User: How does a nanobody grip a surface where greasy and aromatic side chains lie among charged loops? The target is a DUF960 domain-containing protein from Enterococcus.

Target sequence: MAKEEKEMFQNKGQRYVTKGVMDSLPVEFQALCWNLIDQNVQKQLPLDYLQIFEFSTEKGNQKLVHRQEEPEERKEYLISPKLCLKSVSQKIWVIDSGEYQTMLLPEEY

Starting nanobody: QVQLQESGGGLVQAGGSLRLSCAASERIFRRKRMGWFRQAPGREREFLAQINPFNRRTYYAESVKDRTTISRDNAKNTVYLEMNNLNADDTGIYFCAAGGILRGRSVEDYEYWGQGTQVTVSS

Backbone model:
Amino acid sequence: MAKEEKEMFQNKGQRYVTKGVMDSLPVEFQALCWNLIDQNVQKQLPLDYLQIFEFSTEKGNQKLVHRQEEPEERKEYLISPKLCLKSVSQKIWVIDSGEYQTMLLPEEY
Amino acid sequence: QVQLQESGGGLVQAGGSLRLSCAASERIFRRKRMGWFRQAPGREREFLAQINPFNRRTYYAESVKDRTTISRDNAKNTVYLEMNNLNADDTGIYFCAAGGILRGRSVEDYEYWGQGTQVTVSS
């Protein structure tokens, strides 16, 4: 039980982004996802190995839902056009698999 | 082609313990949630325990959590179930299962299943 469990996202040194994400998500939104994870690490919040980011457009605004399953957490954000003018509807996963942290599309898993 | 194989079943005395093993293929073992279920005669398959990939966090059914341990051995691609203080209600077929990366503890959330191993608890 105790010594086999691992804290997630504690080491930023080995982060990767798939070609699918590079082709579909603006780099500003990629950076936002990493920053939101890092903020939660800084706050010492318990992080799941799977971080889920759901980009959508709602009434002309760019929305982002950041969630995880265990412990269950969900936060919504309205993204300023000053960050990026592109509109994106895309689901993104970030997985800490131990040695690597990978940002990918769900269908790439 | 067998992707999950249970072993360690058999006859156990009431008050005793069991330790089951599940050998898994590397692809399943490294990327999937691994879980244990059981099925008593005439009953539906029941969730017992799961261990997540990567963070190795565990979860147990409330009915057995005080006497059950799931663990994994990465060198052997093997998941174990230990259960203590057995009684007659623990008799049944025990199944190893593997699910996807998303959370779920129902039979429907598990994609791969072993053939099962019989555990019989006698007085």
């Amino acid at each position: 039980m105790a010594k086999e469990e691992k804290e997630m996202f504690q080491n930023k040194g080995q982060r990767y982004v798939t070609k699918g994400v590079m082709d579909s998500l603006p780099v500003e939104f990629q950076a936002l996802c990493w920053n939101l994870i890092d903020q939660n690490v800084q706050k010492q919040l318990p992080l799941d190995y799977l971080q889920i980011f759901e980009f959508s457009t709602e009434k002309g605004n760019q929305k982002l839902v950041h969630r995880q399953e265990e412990p269950e957490e969900r936060k919504e954000y309205l993204i300023s056009p000053k960050l990026c003018l592109k509109s994106v509807s895309q689901k993104i996963w970030v997985i800490d698999s131990g040695e690597y942290q990978t940002m990918l599309l769900p269908e790439e898993y | 082609q067998v992707q999950l194989q249970e072993s360690g079943g058999g006859l156990v005395q009431a008050g005793g313990s069991l330790r089951l093993s599940c050998a898994a293929s590397e692809r399943i073992f490294r990327r999937k949630r691994m879980g244990w279920f059981r099925q008593a005669p005439g009953r539906e398959r029941e969730f017992l325990a799961q261990i997540n990939p990567f963070n190795r966090r565990t979860y147990y059914a409330e009915s057995v959590k005080d006497r059950t341990t799931i663990s994994r051995d990465n060198a052997k691609n093997t998941v174990y179930l230990e259960m203590n203080n057995l009684n007659a209600d623990d008799t049944g077929i025990y199944f190893c299962a593997a699910g996807g990366i998303l959370r779920g503890r129902s039979v429907e959330d598990y994609e791969y299943w072993g053939q099962g191993t019989q555990v019989t608890v006698s007085s």

Expert: It has to cover nonpolar groups without stranding charges away from water. The target offers Leu50, Ile52, Trp93 and Ile95 on strands, with Tyr49, Tyr109, Lys6 and several acidic residues in loops. All structures and binding changes here are computed, not measured. Numbering is sequential along each chain, with no antibody scheme. Substitutions are always in the nanobody, and each mutant is compared with the parent sequence, the best so far.

User: What does Arg33→Asp + Ile101→Leu do?

Expert: Predicted binding is much weaker, with no reliable pose. In the parent, CDR1's Arg33 only grazes target Tyr49, whereas CDR3's Ile101 nestles among the target's Tyr49, Leu50, Trp93, Ile95 and Tyr109. Leucine branches differently and may fit poorly, but the charge reversal could also be responsible.

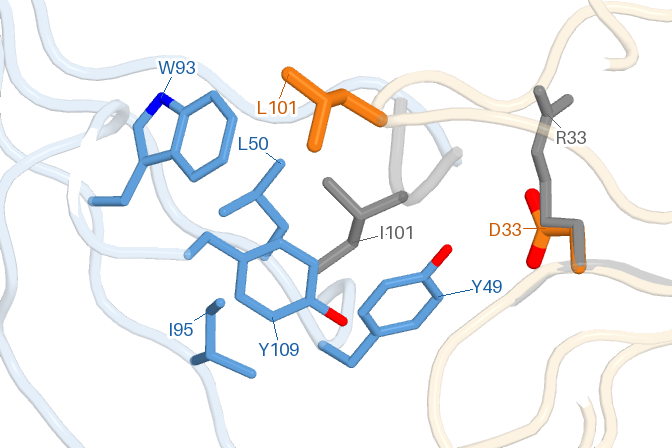
Ile101→Leu + Arg33→Asp overlaid on the parent pose near target Tyr49 and Trp93, with old side chains gray, new ones orange and target residues blue. Here and below, any dashes link polar atoms that lie close in one sampled model; only those that persist from model to model count as bonds in the text.

User: And Arg57→Lys, in CDR2?

Expert: It is predicted to be tolerated, with no real gain, so the parent stays. Both long, positive side chains rest against target Glu5.

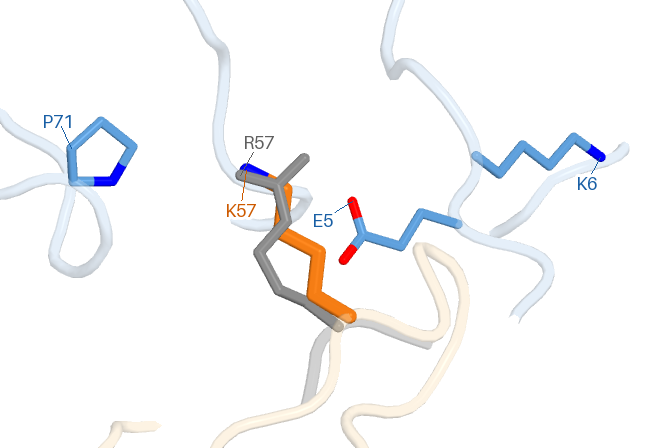
Arg57→Lys near target Glu5 and Lys6.

User: What about Phe54→Tyr + Leu102→Phe?

Expert: The pair is computed to be favorable and becomes the parent sequence. In CDR2, Tyr54 keeps the ring's contacts with target Tyr49, Ile95 and Ser97, reaches Asp96, and hydrogen-bonds to Tyr109. CDR3's Phe102 finds no stable partner, whereas leucine touched target Glu69 and Trp93, and the nanobody's Arg103 loses a hydrogen bond to that glutamate's backbone. The added hydroxyl is a plausible, unproven source of the gain.

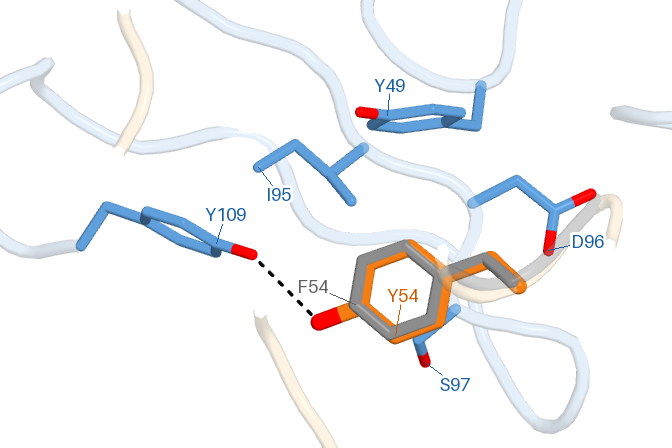
Phe54→Tyr among target Tyr49, Ile95, Ser97 and Tyr109.

User: How does Lys32→Arg + Asn52→Thr + Arg56→Asp fare?

Expert: It ranks far higher and is the new parent. Position 32 stays off the target, and Thr52 lies against target Tyr49 as asparagine did. Asp56 gives up a salt bridge to target Glu4, but may relieve repulsion from Lys6, which was near Arg56 in the starting design.

Elsewhere, the nanobody's Phe102 gains contact with target Ile52, and its Arg103 with target Asp48 and Tyr49. Links from nanobody Asn55 and Arg105 to target Lys6 and Glu70, respectively, disappear. No single substitution can take the credit.

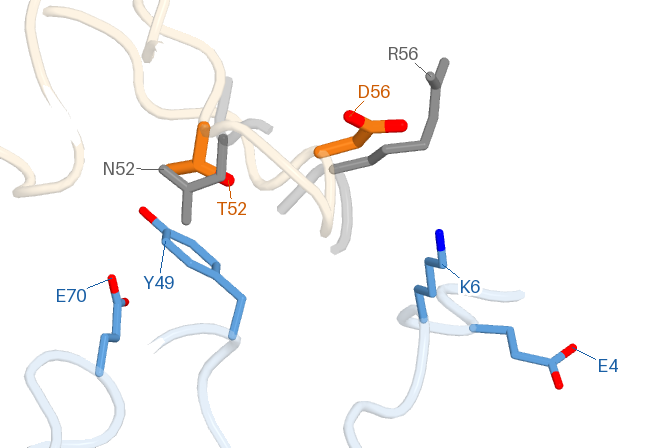
Arg56→Asp + Asn52→Thr near target Glu4, Lys6 and Tyr49.

User: Tyr54→Arg + Tyr59→Phe + Phe102→His?

Expert: This is predicted to be very damaging, and no dependable complex emerges. Tyr59 lay against target Glu70, and Phe102 against Leu50, Ile52, Glu69 and Trp93. Putting arginine and histidine into largely nonpolar surroundings probably costs more than dropping Tyr59's hydroxyl, though the effects are entangled.

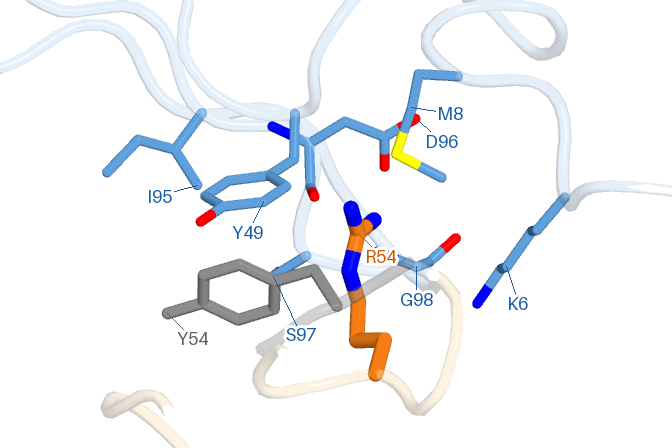
Tyr54→Arg overlaid on the parent pose near target Tyr49, Ile95 and Asp96.

User: What happens with Tyr54→Ala + Arg103→Gly?

Expert: The mutant ranks far lower, and its placement is uncertain. Alanine removes the ring beside target Tyr49 and Ile95, while glycine removes CDR3's salt bridges to target Asp48 and Glu69. Either loss could matter.

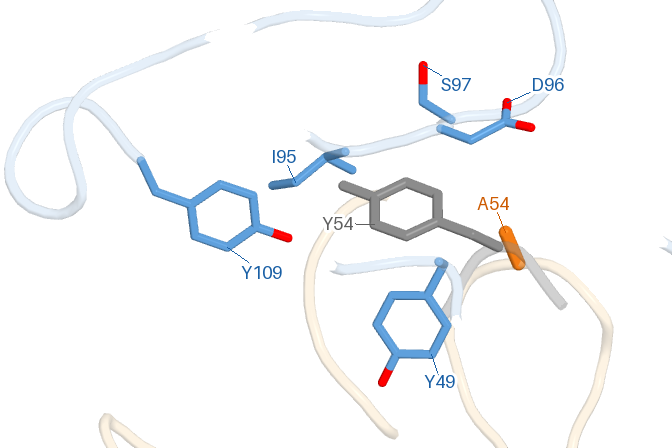
Tyr54→Ala overlaid on the parent pose near target Tyr49, Ile95 and Tyr109.

User: And Tyr54→Leu + Arg57→Lys + Ile101→Leu?

Expert: Together they are predicted to impair binding severely, leaving no trustworthy pose. Lys57 was tolerated alone in an earlier parent, so suspicion falls on the leucines. Both are greasy, but neither copies the shape it replaces, and Leu54 cannot hydrogen-bond to target Tyr109 through its side chain.

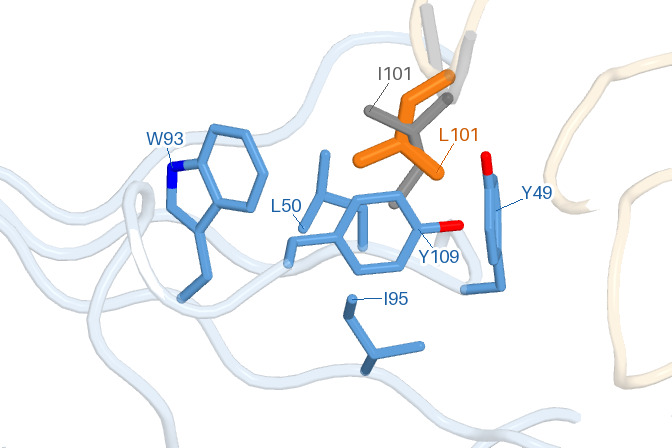
Ile101→Leu among target Tyr49, Leu50, Trp93 and Ile95.

User: What if Tyr54→Phe + Phe102→Leu restores the starting residues?

Expert: Predicted binding is much weaker. Phe54 loses the hydrogen bond to target Tyr109, and Leu102 keeps Glu69 but no longer reaches Leu50, Ile52 or Trp93. A new salt bridge from nanobody Arg57 to target Glu70 apparently cannot compensate.

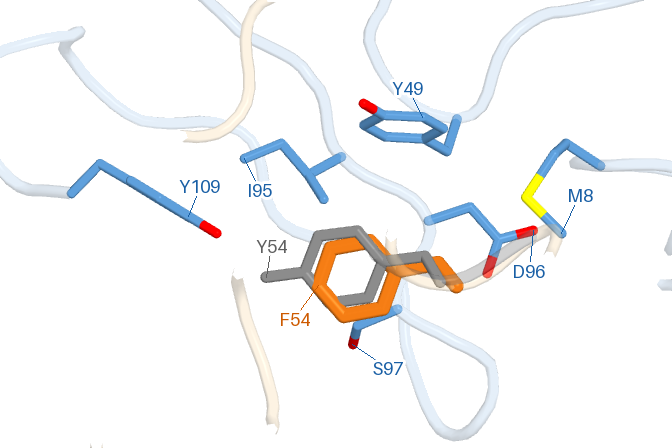
Tyr54→Phe near target Tyr49, Ile95 and Tyr109.

User: What about Arg33→Ser?

Expert: It is predicted to be advantageous and is carried into the parent. Arg33 has no lasting contact in the preceding parent, and serine merely brushes target Tyr49, so contacts do not explain the gain. Shedding a bulky, unpaired charge may help.

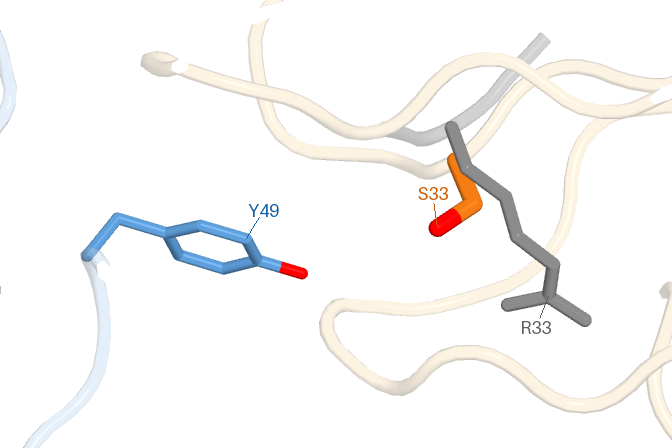
Arg33→Ser beside target Tyr49.

User: And Thr52→Ile?

Expert: This is computed to be strongly unfavorable. Isoleucine still meets target Tyr49, but its neighbors rearrange. The nanobody's Tyr54 loses a backbone hydrogen bond to target Lys6, Asn55 leaves Tyr49, and Phe102 leaves the target's Ile52, while nanobody Arg57 moves toward target Lys6, Met8 and Leu47. A small polar residue, like threonine or the original asparagine, may suit this loop better.

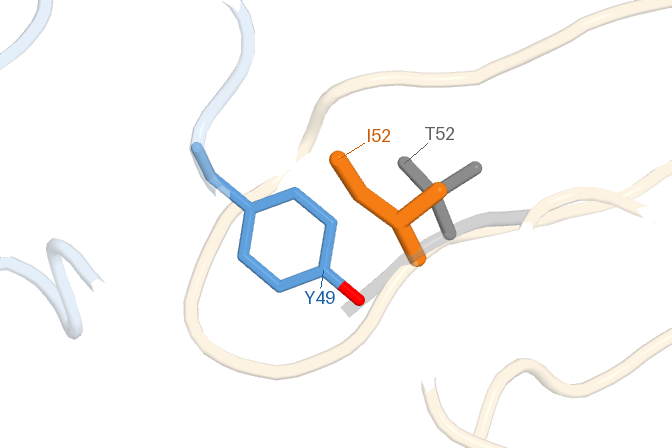
Thr52→Ile beside target Tyr49.

User: How about Arg31→Ser + Tyr54→Pro?

Expert: It ranks far lower, without a credible docking. CDR1's Arg31 lay against target Tyr109 and hydrogen-bonded to it through the backbone, which serine could in principle still do. Proline is the likelier problem, since it removes the aromatic ring and constrains CDR2's backbone.

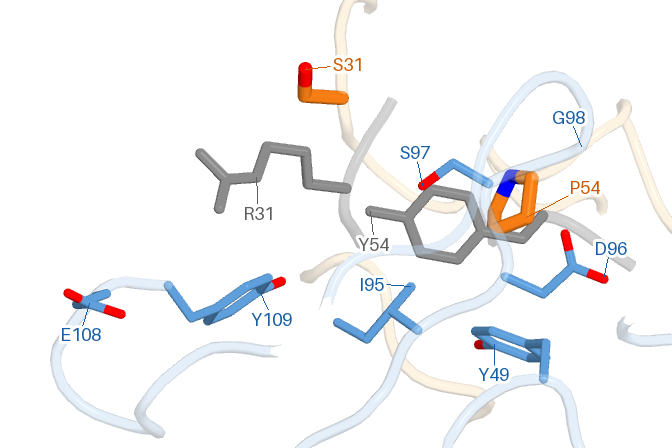
Tyr54→Pro + Arg31→Ser near target Tyr49, Ile95 and Tyr109.

User: What does Phe102→Ala do?

Expert: On its own it is predicted to impair binding greatly. The ring covered target Leu50, Ile52, Trp93 and Glu69, while alanine only skims Glu69. Nanobody Tyr54 also loses its bond to target Lys6, although Arg57 gains one to the target's Glu70 backbone. This patch seems to need a large nonpolar side chain.

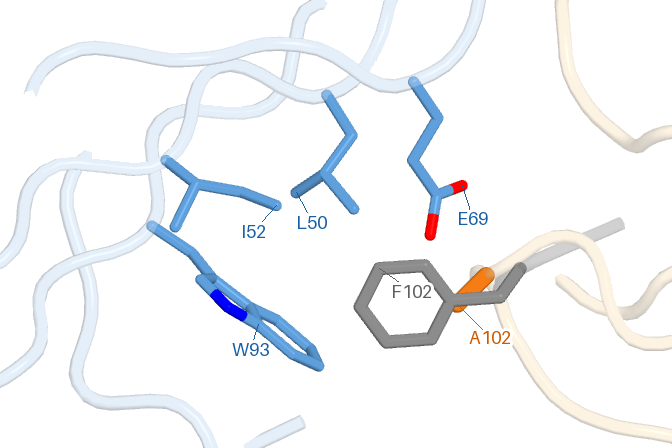
Phe102→Ala near target Leu50, Ile52, Glu69 and Trp93.

User: Pro53→Ile + Tyr54→Gly + Arg57→His?

Expert: Predicted binding is far weaker, and the pose is unresolved. Pro53 and Tyr54 both leaned on target Tyr49, and Arg57 paired with Glu5. Replacing proline and introducing glycine probably loosens CDR2 while also stripping away its ring.

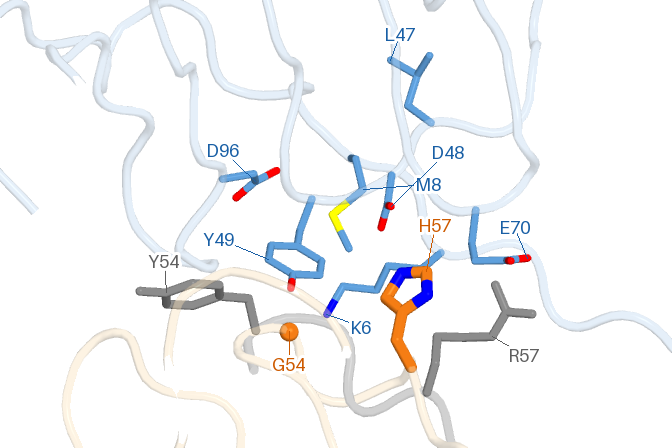
Tyr54→Gly + Arg57→His near target Lys6, Tyr49 and Glu70.

User: And Arg31→Tyr + Ile101→Trp?

Expert: The combination is computed to be highly unfavorable, with no convincing complex. Both original residues contact target Tyr109. Tryptophan may overfill the space Ile101 occupies beside target Leu50, Trp93 and Ile95, though Tyr31 could contribute.

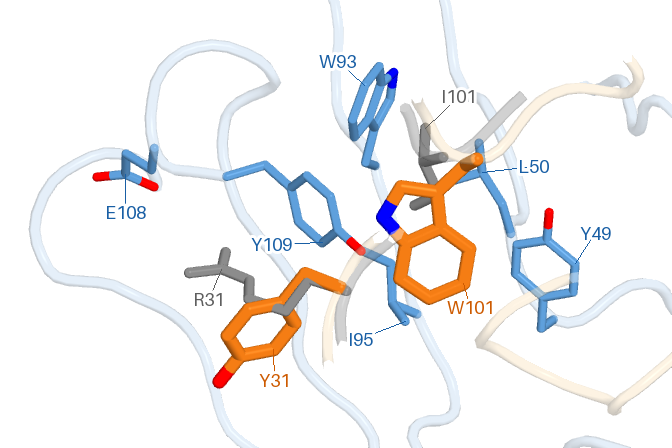
Ile101→Trp + Arg31→Tyr overlaid on the parent pose near target Trp93, Ile95 and Tyr109.

User: What about Arg57→Asn?

Expert: It ranks about level, and the parent is kept. Asparagine gives up the salt bridge and hardly reaches target Glu5, and nanobody Arg103 slips off target Tyr49. The Glu5 pairing seems dispensable, perhaps because water competes for both charges.

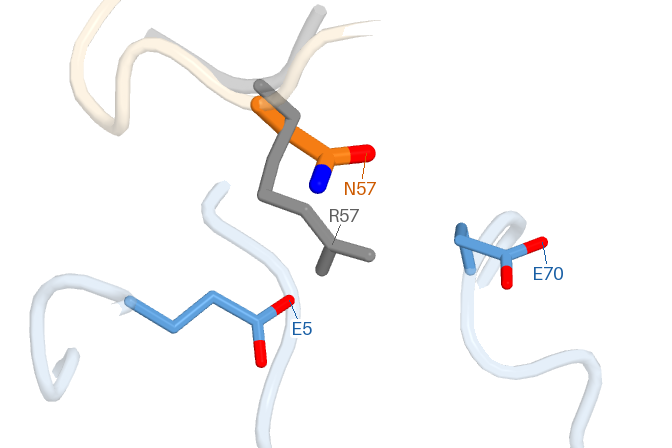
Arg57→Asn near target Glu5 and Glu70.

User: How does Tyr54→Val + Tyr59→His + Arg103→Tyr fare?

Expert: It ranks far lower, and the nanobody is modelled in a different pose. Val54 now meets target Gly60 and Pro81, Tyr103 meets Asn61, Leu78 and Ser80, and His59 has no firm partner. Losing the Tyr54 ring, Tyr59's hydrogen bond to target Glu70, and Arg103's salt bridges to Asp48, Glu69 and Glu70 plausibly unseats the original arrangement.

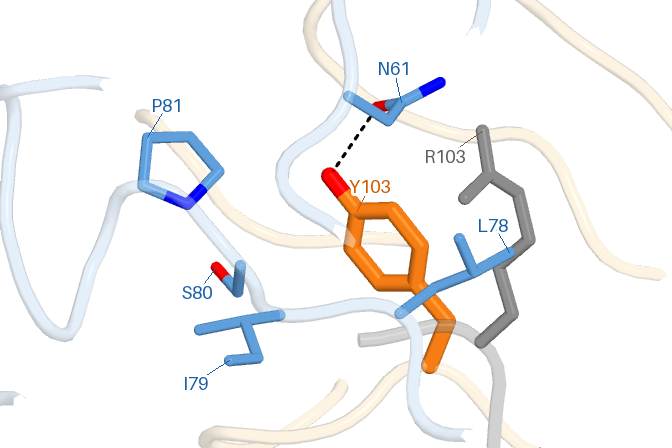
Arg103→Tyr near target Asn61, Leu78 and Ser80, with the old binder overlaid.

User: Arg31→Asn + Arg57→Gly + Phe102→Ala?

Expert: This is predicted to be severely damaging. Asn31 preserves the contacts with target Tyr109, but Gly57 scarcely meets Glu5, and Ala102 leaves the nonpolar patch mostly uncovered. Nanobody Tyr54 loses its hydrogen bonds, and Ile101 parts from target Leu50. Ala102 could suffice as an explanation, given its effect alone.

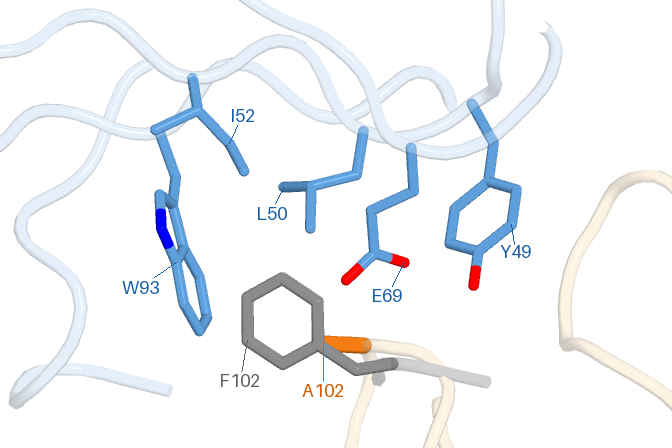
Phe102→Ala near target Leu50, Ile52 and Trp93.

User: And Thr52→Ile + Asp56→Pro?

Expert: Predicted binding is much weaker. Proline forfeits the salt bridge Asp56 makes with target Lys6 in this parent, and only brushes Glu4. CDR2 rearranges much as with Thr52→Ile alone, so proline's own cost is unclear.

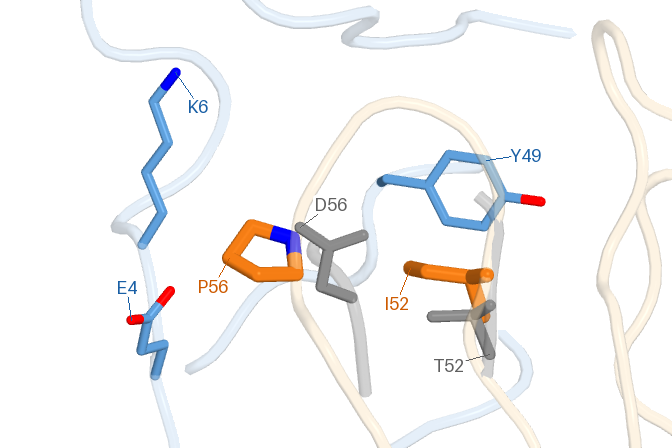
Thr52→Ile + Asp56→Pro near target Glu4, Lys6 and Tyr49.

User: What about Pro53→Asn + Asn55→Arg?

Expert: The mutant ranks far lower and has no well-defined pose. Pro53 rested against target Tyr49, and Asn55 against Tyr49 and Met8. Asparagine may relax the turn, while arginine may crowd it and bring positive charge near target Lys6.

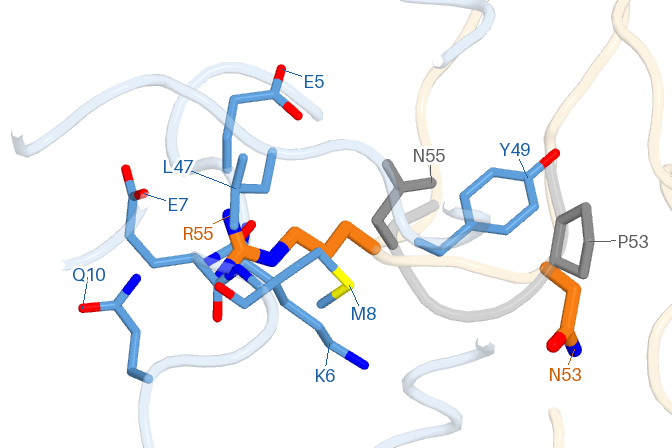
Asn55→Arg + Pro53→Asn overlaid on the parent pose near target Lys6, Met8 and Tyr49.

User: Which design comes out best, and what does this target want?

Expert: The best carries Lys32→Arg + Arg33→Ser + Asn52→Thr + Phe54→Tyr + Arg56→Asp + Leu102→Phe. It ranks far above the start, with a confidently predicted interface.

Final nanobody: QVQLQESGGGLVQAGGSLRLSCAASERIFRRRSMGWFRQAPGREREFLAQITPYNDRTYYAESVKDRTTISRDNAKNTVYLEMNNLNADDTGIYFCAAGGIFRGRSVEDYEYWGQGTQVTVSS

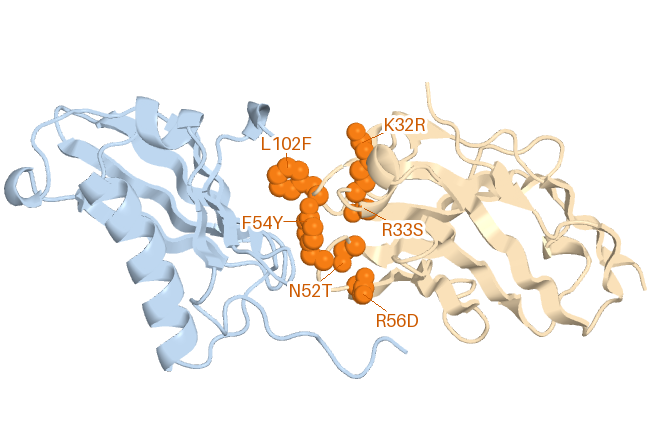
The final complex, with the target pale blue, the nanobody pale orange and side chains that differ from the start as orange spheres.

The predictions favor a closely fitted nonpolar center. The nanobody's Ile101 and Phe102 cover the target's Leu50 and Trp93 region, while its Tyr54 lies against target Tyr49 and Ile95 and hydrogen-bonds to Tyr109. Phe102 is tested alone; the case for Tyr54 and Ile101 rests on combined substitutions.

Around that center, they favor small polar residues at nanobody positions 33 and 52, an intact Pro53 and Asn55, and complementary charges: Arg103 facing target Asp48, Glu69 and Glu70, and probably Asp56 facing target Lys6. Position 57 accepts lysine or asparagine without gain. They disfavor isoleucine at 52, alanine at 102, and combinations that remove the aromatic ring at 54 or reshape the side chain at 101.